# An antibody Fv against the helical face of an ESAT-6 protein

How does an antibody grip a helical surface that is largely polar? At this site, acidic side chains, threonines and glutamines surrounded a few greasy residues, and any polar group the binder buried had to be compensated for the water it lost. The target was the type VII secretion system (Wss) protein ESAT-6 from Brachybacterium. Every structure and binding effect I describe was computed, and none was measured.

The target sequence: MKKGMNPEAVEQMGTTAETSGEDVNTIYTTVQGRVTDFDWTGEDRDKYVSEFEGTLGGLVQDVVTQLGEFAERAKKNAQQQREASS

The starting Fv: VH: QVQLVQSGAEVKKPGASVKVSCKASGYHFILPSIHWVRQAPGQGLEWMGTIKTYNGKTNYAQKFQGRVSMTRDTSTSTVYMELSSLRYEDTAVYYCARGGKRISSDDPDRVSEYLDYWGQGTLVTVSS VL: QSVLTQPASVSGSPGQSITISCTGTSSDVVRYSYVSWYQQHPGKAPKLMIYEDNRRPSGVSSRFSGSKSGNTASLTISGLQAEDEADYYCFSSIGSGYYVFGGGTKLTVL

Numbering runs sequentially along each chain, with no antibody scheme. At the outset, VH CDR-H1 lay against target Asn25, Tyr28 and Gln61, CDR-H2 faced Glu18 and Glu22, and CDR-H3 ran along Thr29, Thr30 and Arg34. VL touched target Asp37. Each mutant was built on, and compared with, the incumbent, the best design up to that point.

## 1. VH positions 52 and 55

Carrying VH p.Lys52Asn/p.Asn55Tyr, the binder was predicted to bind like the incumbent, which stayed. In CDR-H2, position 52 gave up its salt bridge to target Glu22, while Tyr55 spread over target Glu18, Glu22, Val64 and Gly68. The added packing may have offset the lost charge pair.

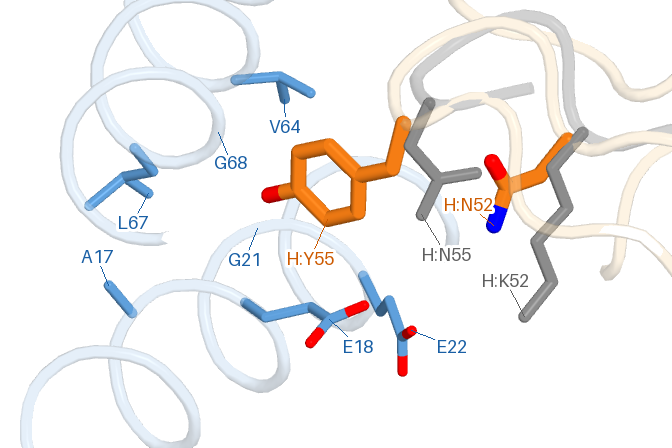
VH p.Lys52Asn/p.Asn55Tyr near target Glu18, Glu22 and Val64, with old side chains gray, new ones orange and target residues blue. These views use one predicted model apiece and draw its polar contacts as dashes; the description keeps to bonds found in a majority of the models.

## 2. VH positions 27 and 104

Given VH p.Tyr27Leu/p.Ser104Leu, the binder was expected to bind worse. Tyr27 had grazed target Gln32 and Glu53, and the Ser104 backbone had hydrogen-bonded to target Arg34. The mutant could not be placed reliably, so I could blame neither leucine individually.

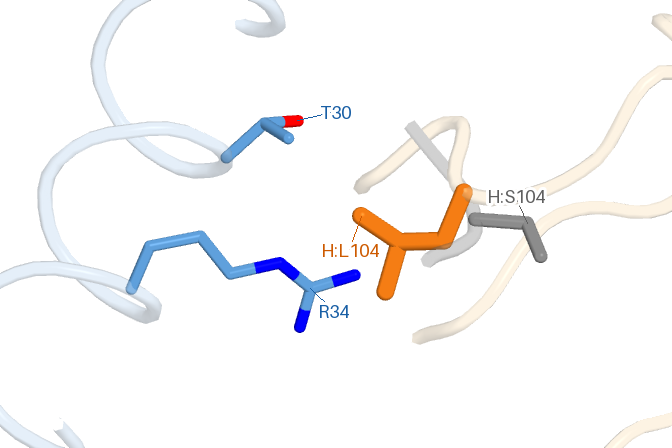
VH p.Ser104Leu near target Thr30 and Arg34.

## 3. VH positions 54, 98 and 105

As I read the prediction, VH p.Tyr54Phe/p.Arg98Lys/p.Ser105Pro was a loss for binding. Tyr54 had packed on target Glu22 and Val64 and hydrogen-bonded to the Gly68 backbone; the other positions were peripheral. Phenylalanine lacks the hydroxyl and proline restricts a loop, but without a trustworthy pose these remained suspicions.

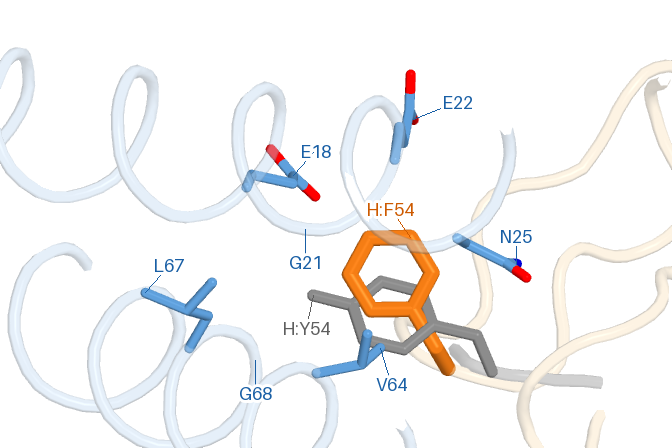
VH p.Tyr54Phe near target Glu22, Val64 and Gly68.

## 4. VH position 102

Carrying VH p.Arg102Ala, the binder was predicted to bind better, and this mutant became the incumbent. Arginine had rested on target Thr29 and Thr30, whereas alanine only brushed Thr30. Some hydrogen bonds disappeared elsewhere, but VH Lys101 and Val111 now packed on target Thr26. I inferred that shedding a bulky charge with no acidic partner let CDR-H3 settle differently.

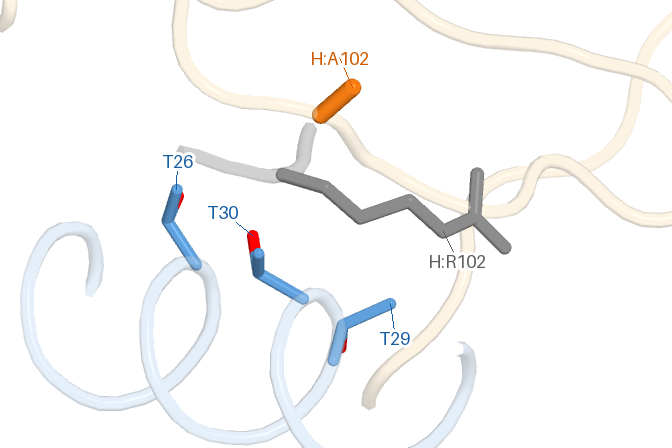
VH p.Arg102Ala near target Thr26, Thr29 and Thr30.

## 5. VH position 100

With VH p.Gly100Leu, the binder was expected to bind no differently. Leucine packed on target Thr29, which glycine had hardly reached, while VH Lys101 exchanged its own packing there for a backbone hydrogen bond. Contact seemed merely to have been redistributed.

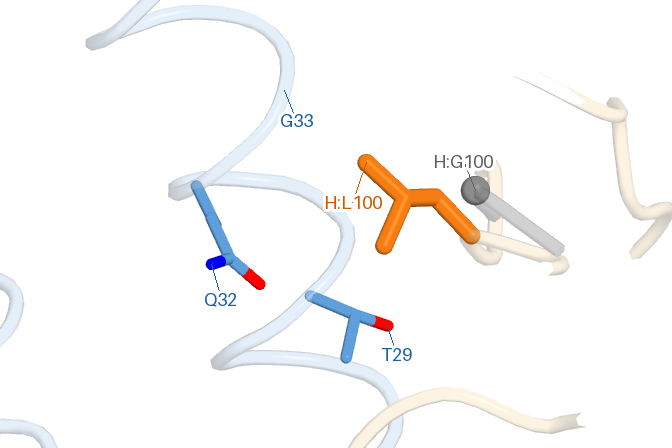
VH p.Gly100Leu near target Thr29, Gln32 and Gly33.

## 6. VH position 98

To my eye, VH p.Arg98His was a predicted loss. Arginine had only skimmed target Gln32, and histidine made no lasting contact. So small a change hardly explained the result; perhaps arginine supported the base of CDR-H3.

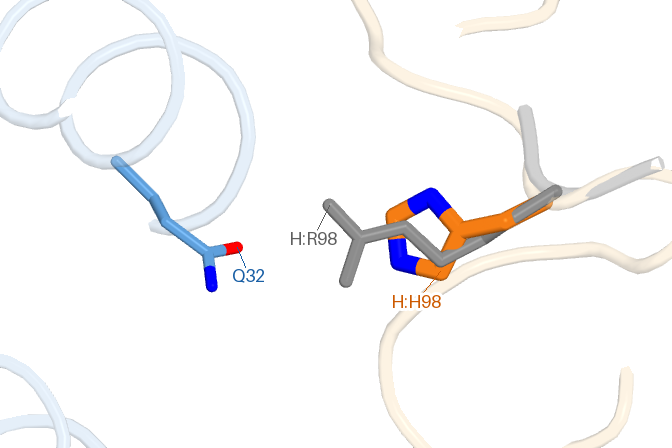
VH p.Arg98His near target Gln32.

## 7. VH position 29

Carrying VH p.Phe29Leu, the binder was predicted to bind worse, and its placement became uncertain. Phe29 had scarcely met target Gln61. An aromatic ring here commonly packs inward beneath CDR-H1, so leucine may have unsettled the loop.

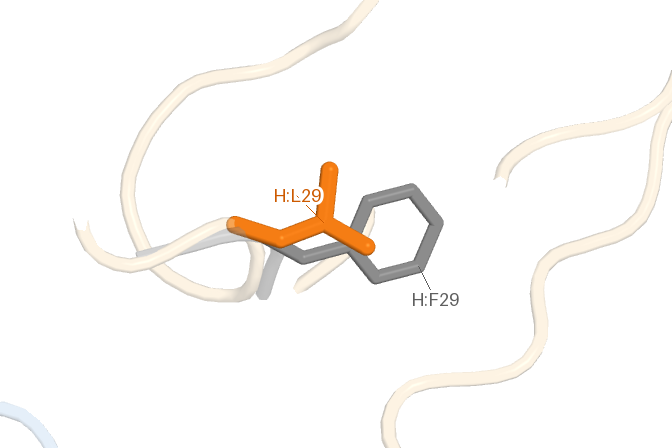
VH p.Phe29Leu, with no target residue close enough to draw.

## 8. VH positions 32, 100 and 101

Given VH p.Pro32Arg/p.Gly100Arg/p.Lys101Ser, the binder was expected to bind better, and it replaced the incumbent. Where proline and glycine had made glancing contact, Arg32 hydrogen-bonded to target Gln32 and Arg100 lay over target Gly33, whose lack of a side chain leaves room. Ser101 traded lysine's packing for a backbone hydrogen bond to target Thr29, and VH Ala102 and Ile103 engaged target Thr30. The credit belonged to the set.

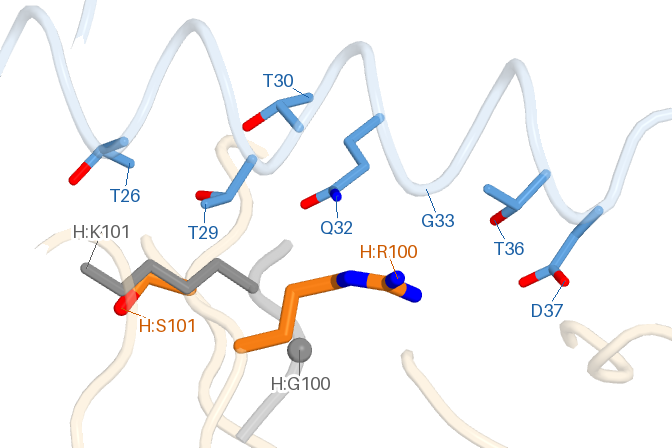
VH p.Gly100Arg/p.Lys101Ser near target Thr29, Gly33 and Asp37.

## 9. VL position 33

The way I saw the model, VL p.Ser33Gly was a non-event for binding. Neither residue held a steady contact from this CDR-L1 position, so there was presumably little to gain or lose.

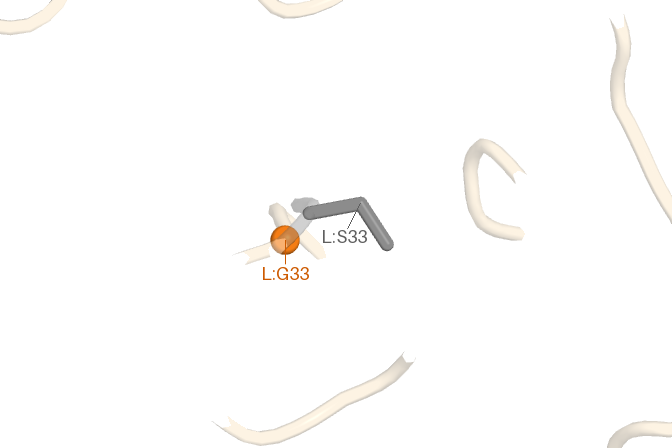
VL p.Ser33Gly, with no target residue close enough to draw.

## 10. VH position 100 and VL position 58

Carrying VH p.Arg100Leu and VL p.Ser58Ala, the binder was predicted to match the incumbent, which stayed. Position 100 moved its packing from target Gly33 to Thr29. In VL, packing on target Asp37 replaced a backbone hydrogen bond to it. These looked like roughly even trades.

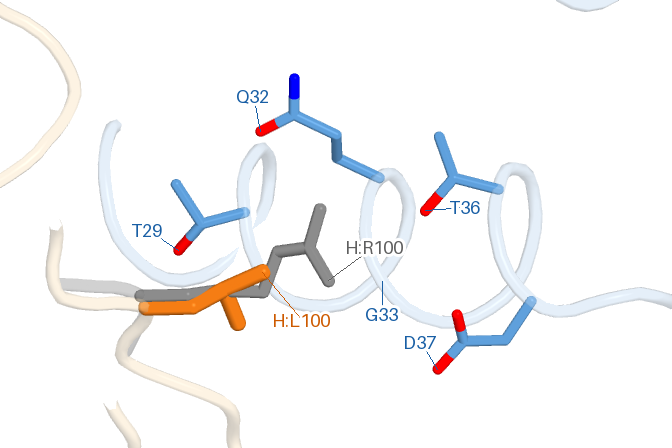
VH p.Arg100Leu near target Thr29 and Gly33.

## 11. VH position 103 and VL position 57

With VH p.Ile103Val and VL p.Pro57Tyr, the binder was expected to bind better, giving a new incumbent. The shorter valine let go of target Ile27 but kept its packing on Thr26 and its backbone hydrogen bond to Thr30. In CDR-L2, tyrosine packed against target Asp37, which proline had only grazed, and VL Ser58 packed there too. VH Arg100 gained a hydrogen bond to target Thr36. This end of the site appeared to close up, though neither substitution was tested alone.

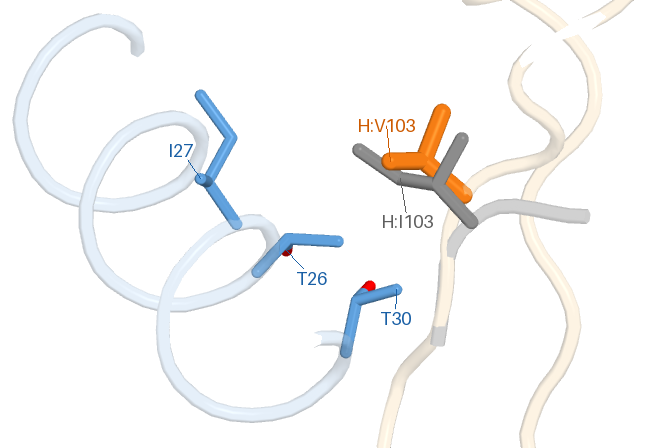
VH p.Ile103Val near target Thr26, Ile27 and Thr30.

## 12. VH position 55

I read VH p.Asn55Phe as neutral for predicted binding. The ring packed on target Glu18 and Gly68, but asparagine's hydrogen bond to Glu18 went, as did the hold of VH Tyr54 on target Glu22. Nonpolar contact apparently just repaid the polar losses.

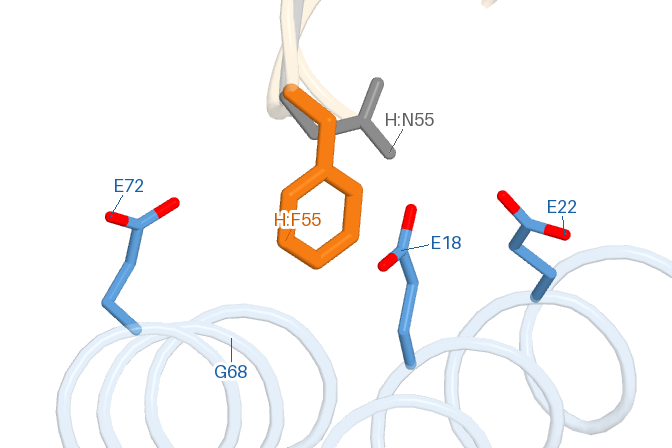
VH p.Asn55Phe near target Glu18, Glu22 and Gly68.

## 13. VH positions 31, 32 and 102

Carrying VH p.Leu31Phe/p.Arg32Asp/p.Ala102Gly, the binder was predicted to bind far worse, and no dependable pose emerged. Leu31 had nestled among target Asn25, Tyr28, Val60, Gln61 and Val64, Arg32 had bonded to target Gln32, and Ala102 had rested on target Thr30. Crowding by phenylalanine, a new negative charge near an acidic target, or a floppier CDR-H3 could each have contributed.

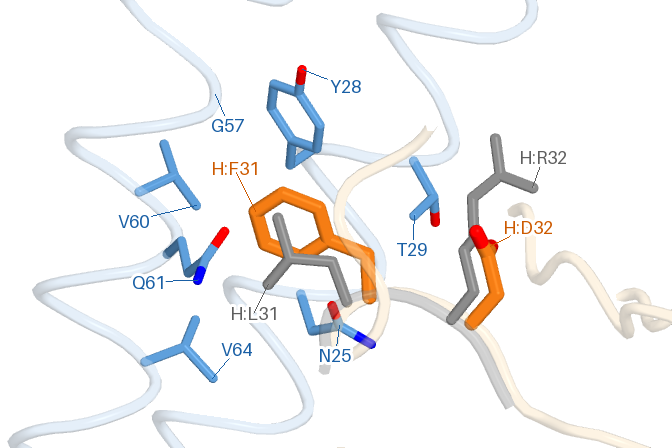
VH p.Leu31Phe/p.Arg32Asp near target Asn25, Tyr28, Val60 and Val64.

## 14. VH position 55 and VL positions 31 and 33

Given VH p.Asn55Phe and VL p.Arg31Glu/p.Ser33Gly, the binder was expected to bind about as before. Phe55 again swapped a hydrogen bond to target Glu18 for packing, and VH Tyr54 shifted from target Glu22 toward Thr65 and Gly68. The VL positions stayed off the target, which probably explained why a charge reversal passed unnoticed.

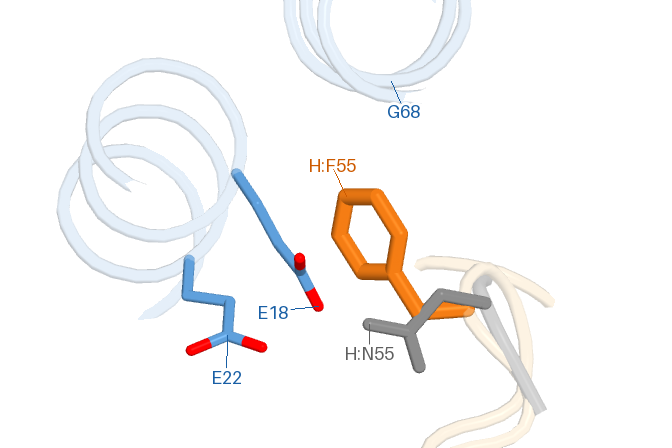
VH p.Asn55Phe near target Glu18, Glu22 and Gly68.

## 15. VH position 100

In my reading, VH p.Arg100Leu was a predicted loss. In this incumbent, arginine lay over target Gly33, hydrogen-bonded to Thr36 and formed a salt bridge with Asp37. Leucine offered only packing on target Thr29, and VH Leu31, Tyr54 and Val103 also lost contacts. Why had mutant 10 tolerated it? That mutant also changed VL, but more plausibly its parent's arginine had not yet acquired these polar partners.

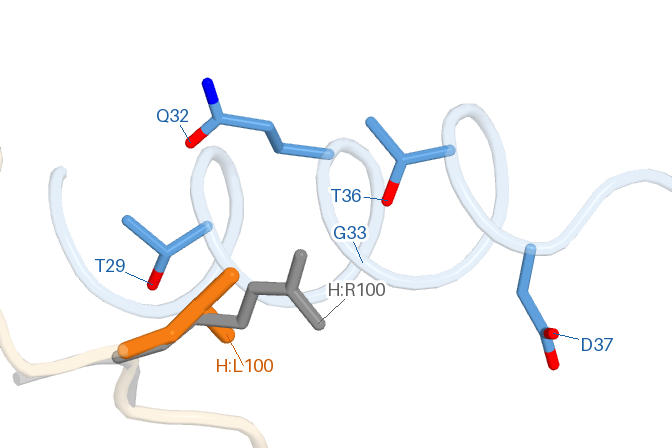
VH p.Arg100Leu near target Thr29, Gly33, Thr36 and Asp37.

## 16. VH positions 55 and 115

Carrying VH p.Asn55Phe/p.Leu115Ile, the binder was predicted to bind much like the incumbent. Phe55 covered target Glu18 and Gly68, at the price of hydrogen bonds to target Glu18 and Glu22. Position 115 in CDR-H3 had no stable contact with either side chain.

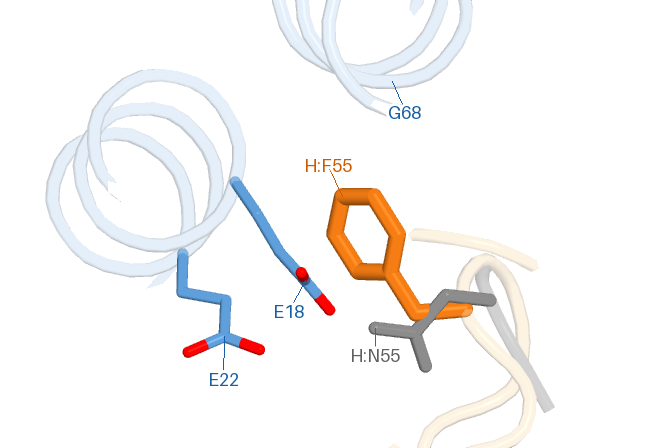
VH p.Asn55Phe near target Glu18, Glu22 and Gly68.

## 17. VH positions 29 and 100

With VH p.Phe29His/p.Arg100Trp, the binder was expected to bind far worse. Tryptophan packed on target Thr29, Gln32 and Gly33 and hydrogen-bonded to the Thr29 backbone, but forfeited arginine's links to Thr36 and Asp37. His29, like phenylalanine, only grazed target Gln61. Both positions had already proved sensitive, so either or both could have been responsible.

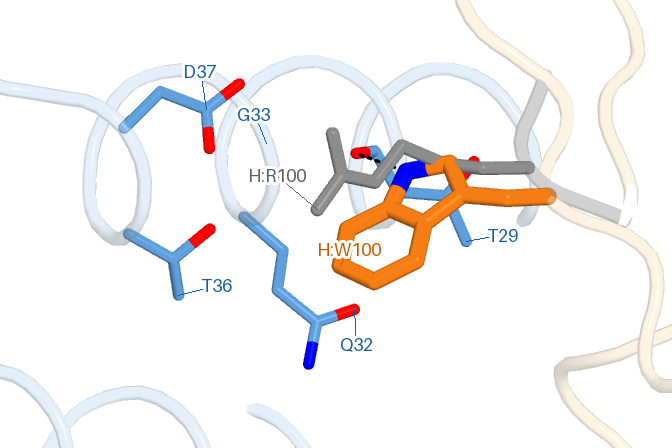
VH p.Arg100Trp near target Thr29, Gly33, Thr36 and Asp37.

## What this target wanted

The best design was mutant 11, carrying VH p.Pro32Arg/p.Gly100Arg/p.Lys101Ser/p.Arg102Ala/p.Ile103Val and VL p.Pro57Tyr. It was predicted to bind far better than the start, with moderate confidence in its interface.

Its sequence: VH: QVQLVQSGAEVKKPGASVKVSCKASGYHFILRSIHWVRQAPGQGLEWMGTIKTYNGKTNYAQKFQGRVSMTRDTSTSTVYMELSSLRYEDTAVYYCARGRSAVSSDDPDRVSEYLDYWGQGTLVTVSS VL: QSVLTQPASVSGSPGQSITISCTGTSSDVVRYSYVSWYQQHPGKAPKLMIYEDNRRYSGVSSRFSGSKSGNTASLTISGLQAEDEADYYCFSSIGSGYYVFGGGTKLTVL

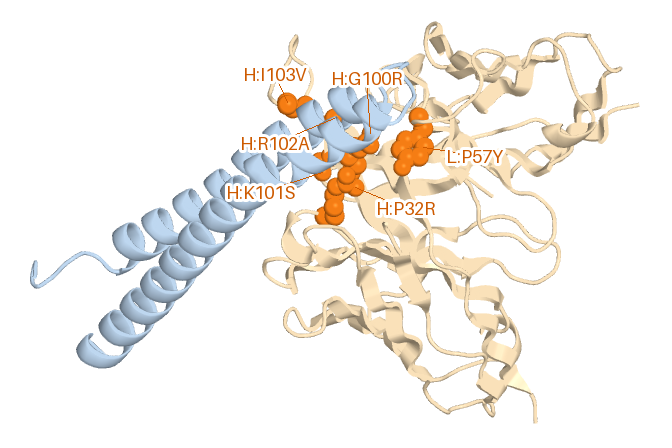
The final complex, with the target pale blue, the binder pale orange and side chains differing from the start as orange spheres.

The predictions favored a long, positive side chain at VH 100, once it could reach target Thr36 and Asp37, followed by compact residues at VH 101 to 103 along the target's threonines. Alanine at VH 102 was the one gain isolated by a single substitution. The favored design also had aliphatic VH Leu31 against target Tyr28, Val60 and Val64, VH Arg32 bonding to target Gln32, VH Tyr54 on target Glu22, and VL Tyr57 on target Asp37, although none was tested alone.

Aromatic residues at VH 55 and changes in CDR-L1 brought no predicted benefit. The models argued against restoring arginine at VH 102, replacing the well-paired VH Arg100 with a hydrophobic residue, and disturbing VH Phe29 or Arg98, which seemed to matter despite hardly touching the target.